# Shaping a minibinder against a YkuD domain protein

The target is a YkuD domain-containing protein from Cyanophyceae, the cyanobacteria; the sequence used may cover just one domain.

Target sequence: MAFLQERKESVLVLERTDRSIRSTGDPIWDLRLEIPGQRPHHYPAVSGRANRQQANRDQMGSRAPLPRGHYTLGAVEPLAAGAYPELGPIWISIEPSFSTGRRVLGIHQDPSAGRNSQSGTLGCIGLIHRKDILELSELIRRTGTRQLVVRD

The starting binder, 63 residues long: GSLDDYSPEAGRFVVEPRRRGTDEAEYPEEASTEAAARGFIAILRRRYPSLAGYELSIIDREQ

Computed backbone of the complex, before any changes:
């Protein structure tokens, strides 16, 4: 059927913006969900620590942003309230489709973003707003989004 | 870095993936209780096949 042959899949794209969180210096990233036939959804995010942005992004333990490249999404995992103070309510697993030293990468909320010395992530994509990780996780489930591209 | 500099929102228990037979570790994840840290380890084992060569341990930041 022609309709089935023309379906495009949803994709997440991460790109750095030219903005930073004023209070903590974290660079702001745009996590964009592209769903065919819809306007993109945009989610402000942080990745790595503010003072680790120039560290080796492929090095284990660097606390730099996750490296550029293609990733697959694994699953949306709800997290028990209060159990993970730096992760918020949801963990979304991702795996690089390329060789890197980085492990345990994911998408989650960063509850500390802009607020205290824990601002930023250890390398994951941290959404600044709790409402955004809830919306994103629902959209991922509905659309079956499996692909992420980190462009910057 | 010194953990004494961290805010009170930081989790007490850190999940530490370490490549088997080395002291190399990455991405300590923080949890408020040891049970929560064990729960996160279960998520990691379920979702990250690339961790097959890794030991996942829990560090109590107050010990």
């Amino acid at each position: 059927m022609a309709f089935l042959q023309e379906r495009k899949e949803s994709v997440l794209v991460l790109e750095r913006t030219d903005r930073s969180i004023r209070s903590t210096g974290d660079p702001i990233w745009d996590l964009r969900l592209e769903i065919p036939g819809q306007r993109p959804h945009h989610y402000p995010a942080v990745s790595g620590r503010a003072n680790r942005q120039q560290a080796n992004r492929d090095q284990m333990g660097s606390r730099a942003p996750l490296p550029r490249g293609h990733y697959t999404l694994g699953a949306v995992e709800p997290l028990a309230a209060g159990a993970y103070p730096e992760l918020g309510p949801i963990w979304i697993s991702i795996e690089p489709s390329f060789s890197t030293g980085r492990r345990v990468l994911g998408i989650h909320q960063d509850p500390s973003a802009g607020r205290n010395s824990q601002s930023g992530t250890l390398g994951c994509i941290g959404l600044i707003h709790r409402k955004d990780i809830l919306e994103l996780s629902e959209l991922i489930r509905r659309t079956g989004t499996r692909q992420l591209v980190v462009r910057d | 870095g010194s953990l004494d500099d961290y805010s009170p929102e930081a989790g007490r228990f850190v999940v530490e993936p370490r490549r088997r037979g080395t002291d190399e570790a990455e991405y300590p994840e923080e949890a408020s209780t040891e049970a929560a840290a064990r729960g996160f380890i279960a998520i990691l084992r379920r979702r990250y096949p690339s961790l097959a060569g890794y030991e996942l341990s829990i560090i109590d930041r107050e010990q």

The target's site combines strands and loops. Its Tyr84, Leu87, Trp91 and Val104 offer hydrophobic surface, alongside polar Glu77, Ser93 and Glu95 and a loop bearing Met60 and Arg63. The binder meets it with a helix, strands and connecting loops.

All structures and outcomes here are computed, and none has been tested by experiment. Each round mutates the best binder so far, called the baseline.

## Round 1: leucine 44 to threonine

Once leucine 44 becomes threonine, the binder is predicted to grip the target far more loosely than the baseline does. Leu44, on the binder's helix, rests against target Val104, whereas the variant cannot be placed reliably. Threonine is probably too short and polar to cover that hydrophobic spot.

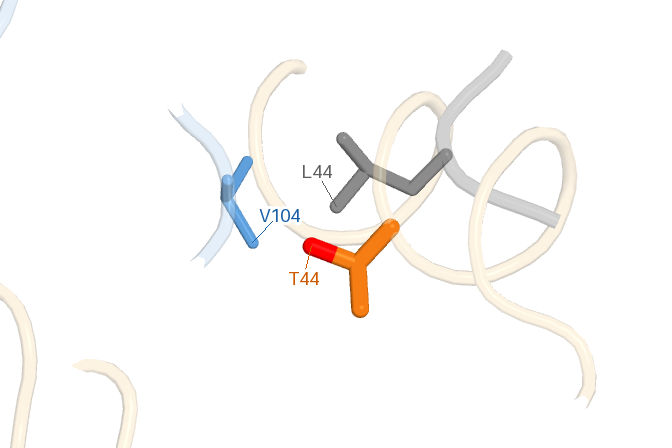
Leucine 44 to threonine near target Val104, with the old side chain gray, the new one orange and target residues blue. Here and below, any dashes link polar atoms that lie close in one sampled model; only those that persist from model to model count as bonds in the text.

## Round 2: proline 49 to isoleucine

Predicted binding strength for the proline 49 to isoleucine variant is far below the baseline's. This loop proline only grazes target Glu95, yet its replacement leaves no dependable binding arrangement. So light a contact does not explain the loss.

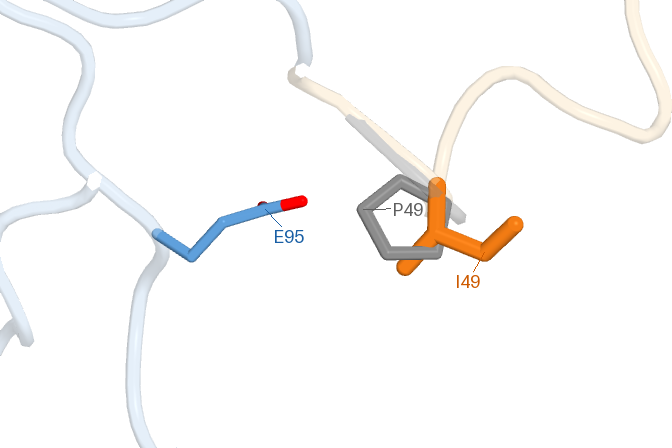
Proline 49 to isoleucine near target Glu95, with the variant overlaid on the earlier pose.

## Round 3: glutamate 29 to threonine

Versus the baseline, the glutamate 29 to threonine variant is predicted to be much the stronger binder. On the binder's second strand, Glu29 lies against target Leu87 and Trp91; threonine keeps only Leu87. Binder Ser32 also loses one hydrogen bond to target Ala83. The gain may come from removing a charge from hydrophobic surroundings, and from threonine's preference for strands. The mutation is kept.

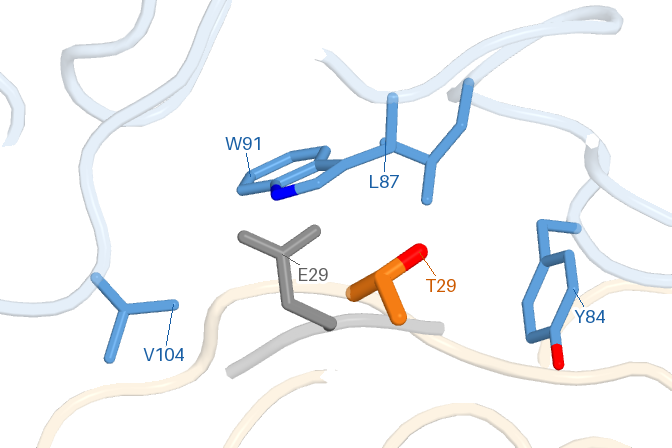
Glutamate 29 to threonine among target Tyr84, Leu87, Trp91 and Val104.

## Round 4: serine 32 to isoleucine, arginine 47 to asparagine

Carrying serine 32 to isoleucine and arginine 47 to asparagine, the binder is expected to attach more firmly. Its loop residue 32 trades a hydrogen bond to target Gly82 for packing against target Ala83 and Pro85. Its helix residue 47 trades a salt bridge with target Glu77 for hydrogen bonds to the target's Glu77, Ser93 and Ala75 backbone. Either exchange could be responsible, and both join the baseline.

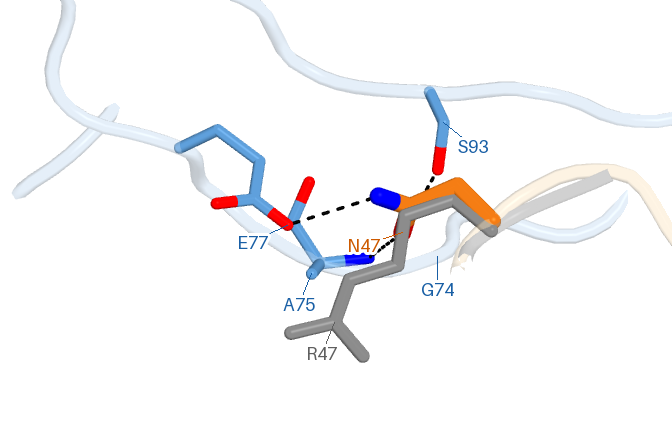
Arginine 47 to asparagine beside target Gly74, Ala75, Glu77 and Ser93.

## Round 5: isoleucine 32 to threonine

If isoleucine 32 became threonine, predicted binding would be essentially untouched. Threonine keeps the backbone hydrogen bond with target Ala83 and the contact with target Pro85. It stops packing against Ala83 but restores the bond to the target's Gly82 backbone, plausibly an even trade. The baseline keeps Ile32.

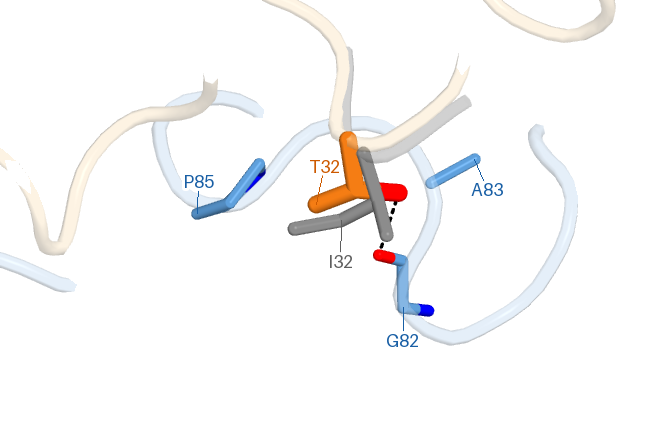
Isoleucine 32 to threonine beside target Gly82, Ala83 and Pro85.

## Round 6: aspartate 5 to asparagine, alanine 31 to leucine

With aspartate 5 changed to asparagine and alanine 31 to leucine, the modelled grip is about as tight as the baseline's. Binder loop residue 5 loses its salt bridge to target Arg63 and its hydrogen bond to target Gln118, while strand residue 31 still meets target Tyr84. New polar contacts from binder Glu26 to target Arg102 and Arg103 may compensate. Neither mutation is kept.

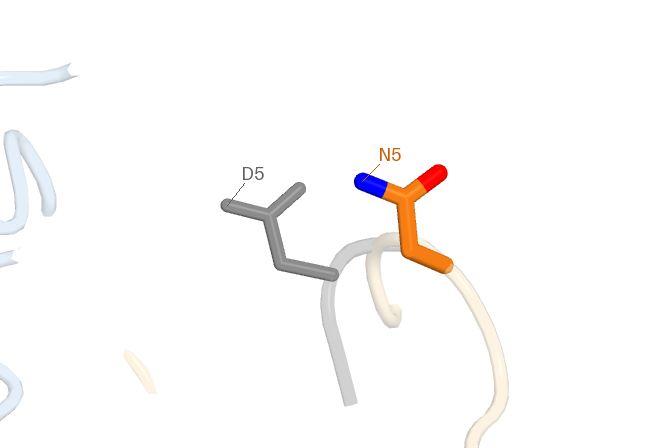
Aspartate 5 to asparagine, with the old binder overlaid on the new pose and no target residue near enough to draw.

## Round 7: glutamate 24 to tryptophan

Computed binding strength for the glutamate 24 to tryptophan variant is lower than the baseline's. The loop glutamate leans on target Met60, which tryptophan only brushes. Binder Tyr54 also loses Met60, and binder Phe40 loses target Leu79. The bulky ring apparently finds no snug fit here.

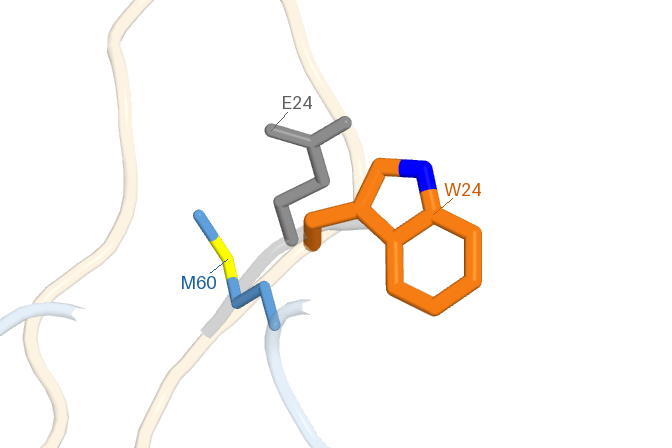
Glutamate 24 to tryptophan near target Met60.

## Round 8: glutamate 30 to alanine

Against the baseline, the glutamate 30 to alanine variant is predicted to be the stronger binder. Neither residue makes much contact from this strand position. In the starting design, however, the glutamate sits near target Glu86, so alanine may relieve repulsion between like charges. Binder Asp5 also gains contact with target Leu122. The alanine is carried forward.

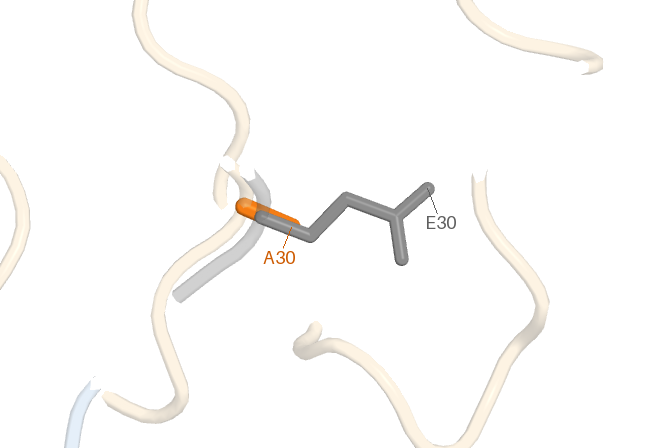
Glutamate 30 to alanine, with no target residue close enough to show.

## Round 9: proline 49 to arginine

Carrying proline 49 to arginine, the binder is expected to attach about as firmly as before. A backbone hydrogen bond to target Glu95 replaces proline's packing there, while binder Asn47 and Tyr48 each shed a contact. Proline stays but appears dispensable; isoleucine's earlier trouble may lie in its branching close to the backbone.

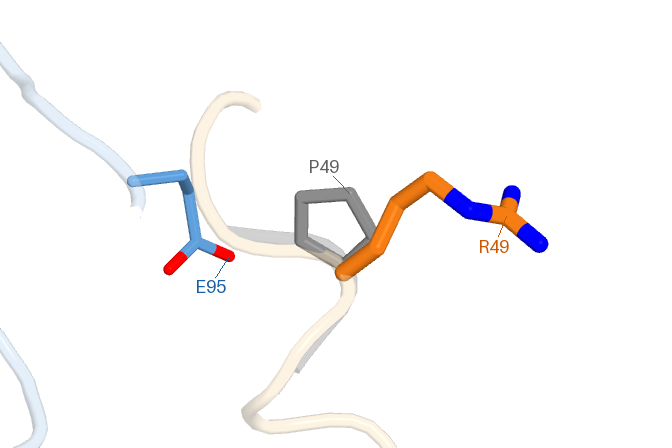
Proline 49 to arginine beside target Glu95.

## Round 10: serine 2 to glutamine, alanine 30 to proline

If serine 2 became glutamine and alanine 30 became proline, predicted binding would be compromised. Binder loop residue 2 loses its hydrogen bond to target Arg63. The proline gains contact with target Glu86, but lacks a backbone amide hydrogen and often distorts strands. Either mutation could carry the cost, and both are dropped.

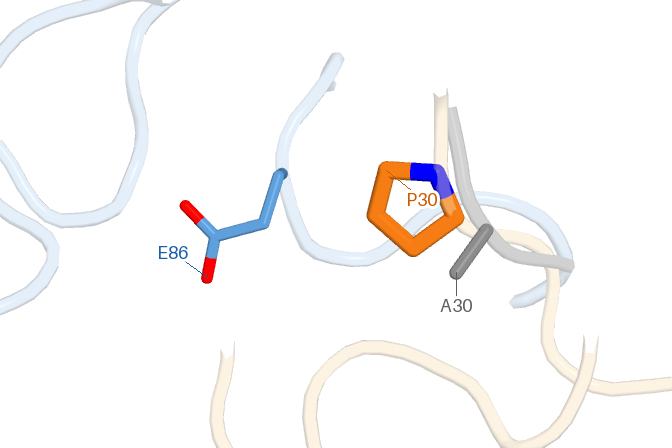
Alanine 30 to proline beside target Glu86.

## Round 11: isoleucine 43 to asparagine

Once isoleucine 43 becomes asparagine, the binder is predicted to hold on about as tightly as the baseline. Both helix residues lie against target Glu77, suggesting that this contact need not be hydrophobic. Binder Asn47 loses hydrogen bonds to target Ala75 and Ser93 at no evident cost. Isoleucine remains.

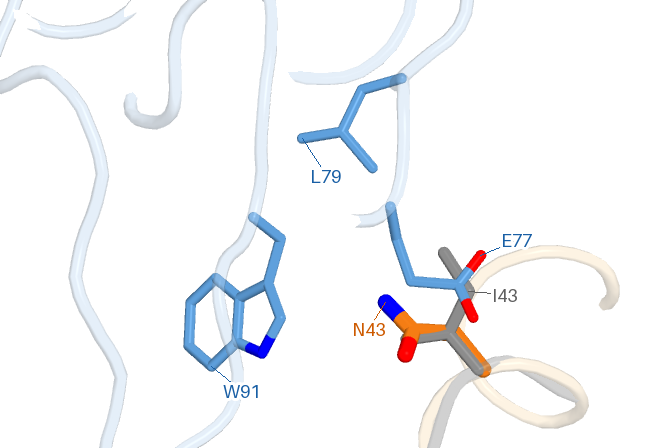
Isoleucine 43 to asparagine near target Glu77, Leu79 and Trp91.

## Round 12: alanine 31 to aspartate

Modelled binding strength for the alanine 31 to aspartate variant falls below the baseline's. Alanine sits against target Tyr84, whereas aspartate merely skims target Pro85. Binder Ser2 and Asp5 also let go of target Arg63. Since leucine was tolerated here in a paired change, charge is a likelier problem than size.

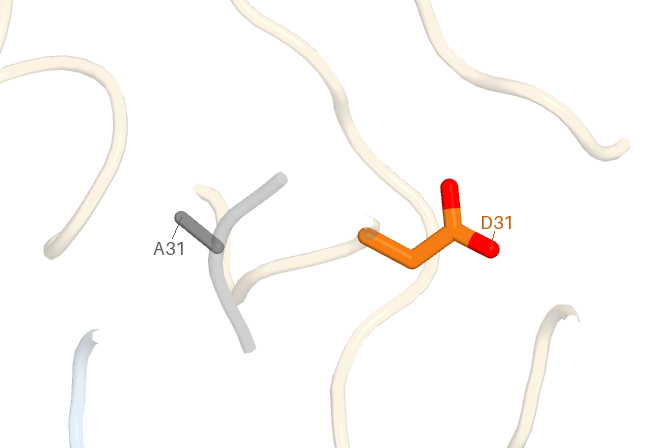
Alanine 31 to aspartate, with the old binder overlaid on the new pose and no target residue within drawing range.

## Round 13: leucine 44 to aspartate

Versus the baseline, the leucine 44 to aspartate variant is predicted to be a far weaker binder. Aspartate loses target Val104 and finds no lasting partner, and the binder shifts position. Together with the threonine result, this suggests that Val104 needs a hydrophobic neighbour on the helix.

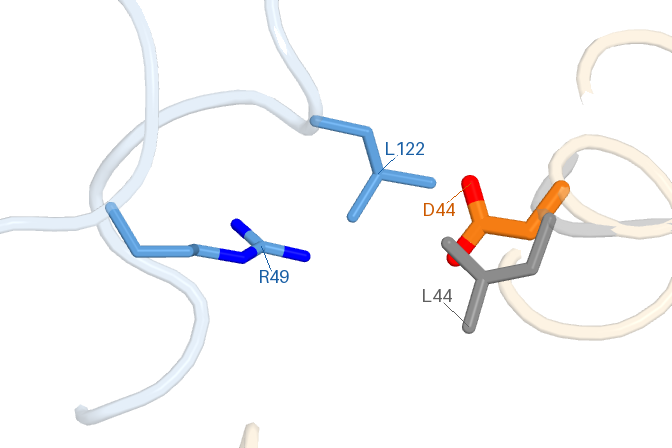
Leucine 44 to aspartate with target Arg49 and Leu122, the old binder overlaid on the new pose.

## Round 14: tyrosine 6 to phenylalanine, glutamate 26 to methionine

Carrying tyrosine 6 to phenylalanine and glutamate 26 to methionine, the binder is expected to attach with similar firmness. Both positions lie in loops. Phenylalanine keeps target Leu122 but loses target Glu86, while methionine adds the target's Arg103 and Val104 to the existing Met60 contact. Hydrogen bonds lost elsewhere may offset the extra packing. Neither mutation is retained.

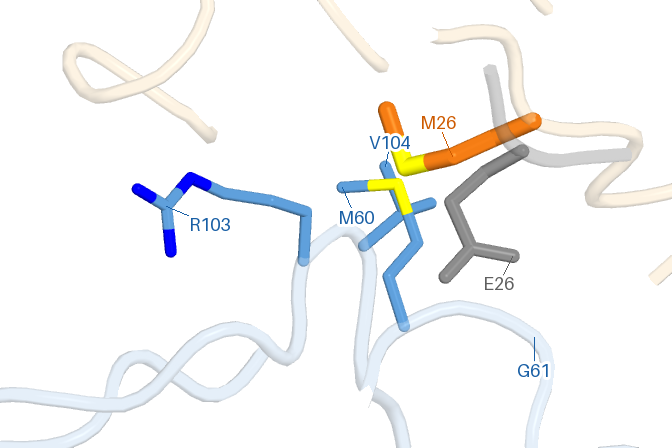
Glutamate 26 to methionine among target Met60, Gly61, Arg103 and Val104.

## Round 15: glutamate 24 to alanine, threonine 29 to asparagine

If glutamate 24 became alanine and threonine 29 became asparagine, predicted binding would be severely compromised. Binder residue 24 hardly reaches target Met60 either way. Asparagine keeps target Leu87 and adds target Tyr84, while binder Ser2, Glu26 and Tyr48 each lose a contact. A polar amide may suit this hydrophobic patch poorly, but the mutations' effects cannot be separated.

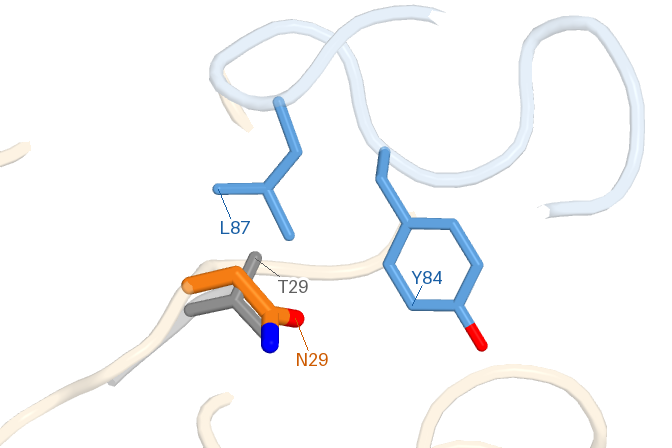
Threonine 29 to asparagine beside target Tyr84 and Leu87.

## Round 16: isoleucine 43 to leucine

Once isoleucine 43 becomes leucine, the computed grip roughly matches the baseline's. Leucine keeps target Glu77 and also reaches target Trp91, while binder Ser50 loses its backbone hydrogen bond to target Glu95. This helix position again looks permissive, and isoleucine stays.

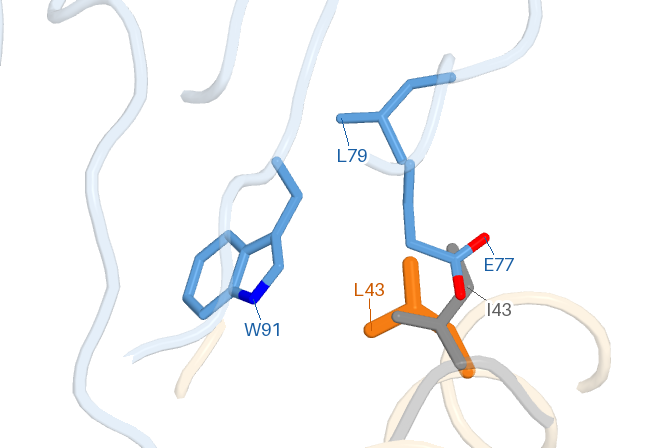
Isoleucine 43 to leucine near target Glu77, Leu79 and Trp91.

## Round 17: glutamate 26 to phenylalanine

Predicted binding strength for the glutamate 26 to phenylalanine variant is about level with the baseline's. Like methionine, the ring extends from the target's Met60 to its Arg103 and Val104. Binder Tyr54 stops packing against Arg103, and binder Ser2 and Ser50 lose hydrogen bonds, so gains and losses may cancel. Glutamate is retained.

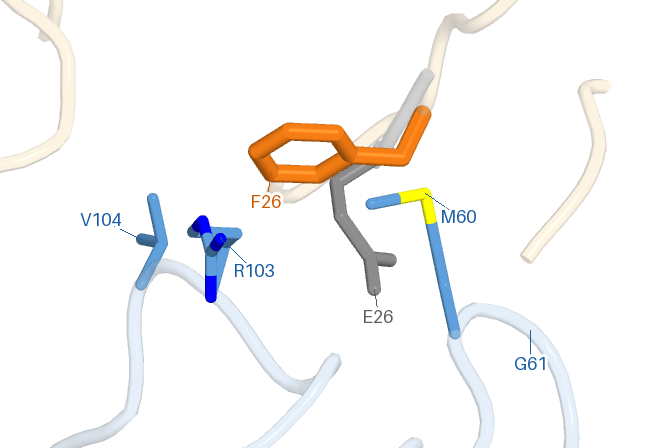
Glutamate 26 to phenylalanine among target Met60, Gly61, Arg103 and Val104.

## What the target wants from a binder

The best design is the round 8 variant, predicted to bind far more strongly than the start, with a confidently modelled interface. It combines glutamate 29 to threonine, glutamate 30 to alanine, serine 32 to isoleucine and arginine 47 to asparagine.

Final sequence: GSLDDYSPEAGRFVVEPRRRGTDEAEYPTAAITEAAARGFIAILRRNYPSLAGYELSIIDREQ

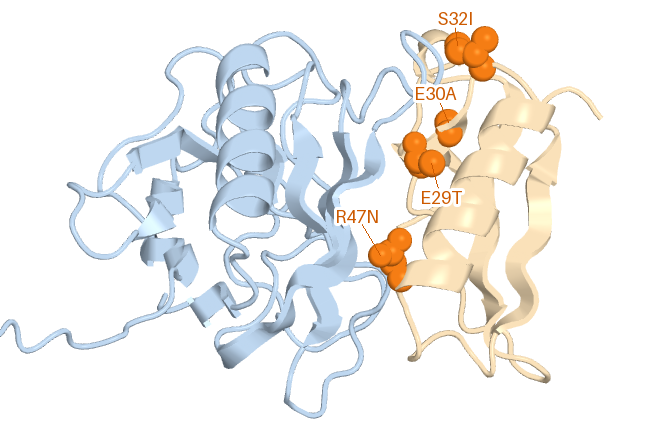
The final complex, with the target pale blue, the binder pale orange and side chains that differ from the start as orange spheres.

The predictions favor uncharged cover for the target's hydrophobic surface: binder Leu44 on Val104, binder Thr29 on Leu87, and a nonpolar binder residue 31 on Tyr84. The binder's aromatic Phe40 and Tyr48 both meet target Trp91 and look central, though neither is varied.

Around that core, the favored design has a small, neutral residue 30, a backbone hydrogen bond from residue 32 to target Ala83, and polar partners for target charges: binder Arg46 and Asn47 for Glu77, binder Ser50 for Glu95, and binder Ser2 and Asp5 for Arg63. Binder positions 26 and 43 accept polar or hydrophobic side chains, with no predicted reward for extra packing.

On the binder, the predictions argue against short polar residues at 44, aspartate at 31, glutamate at 29 or 30, isoleucine at 49 and tryptophan at 24. Asparagine at 29 and proline at 30 are also suspect, though each appears only alongside another mutation.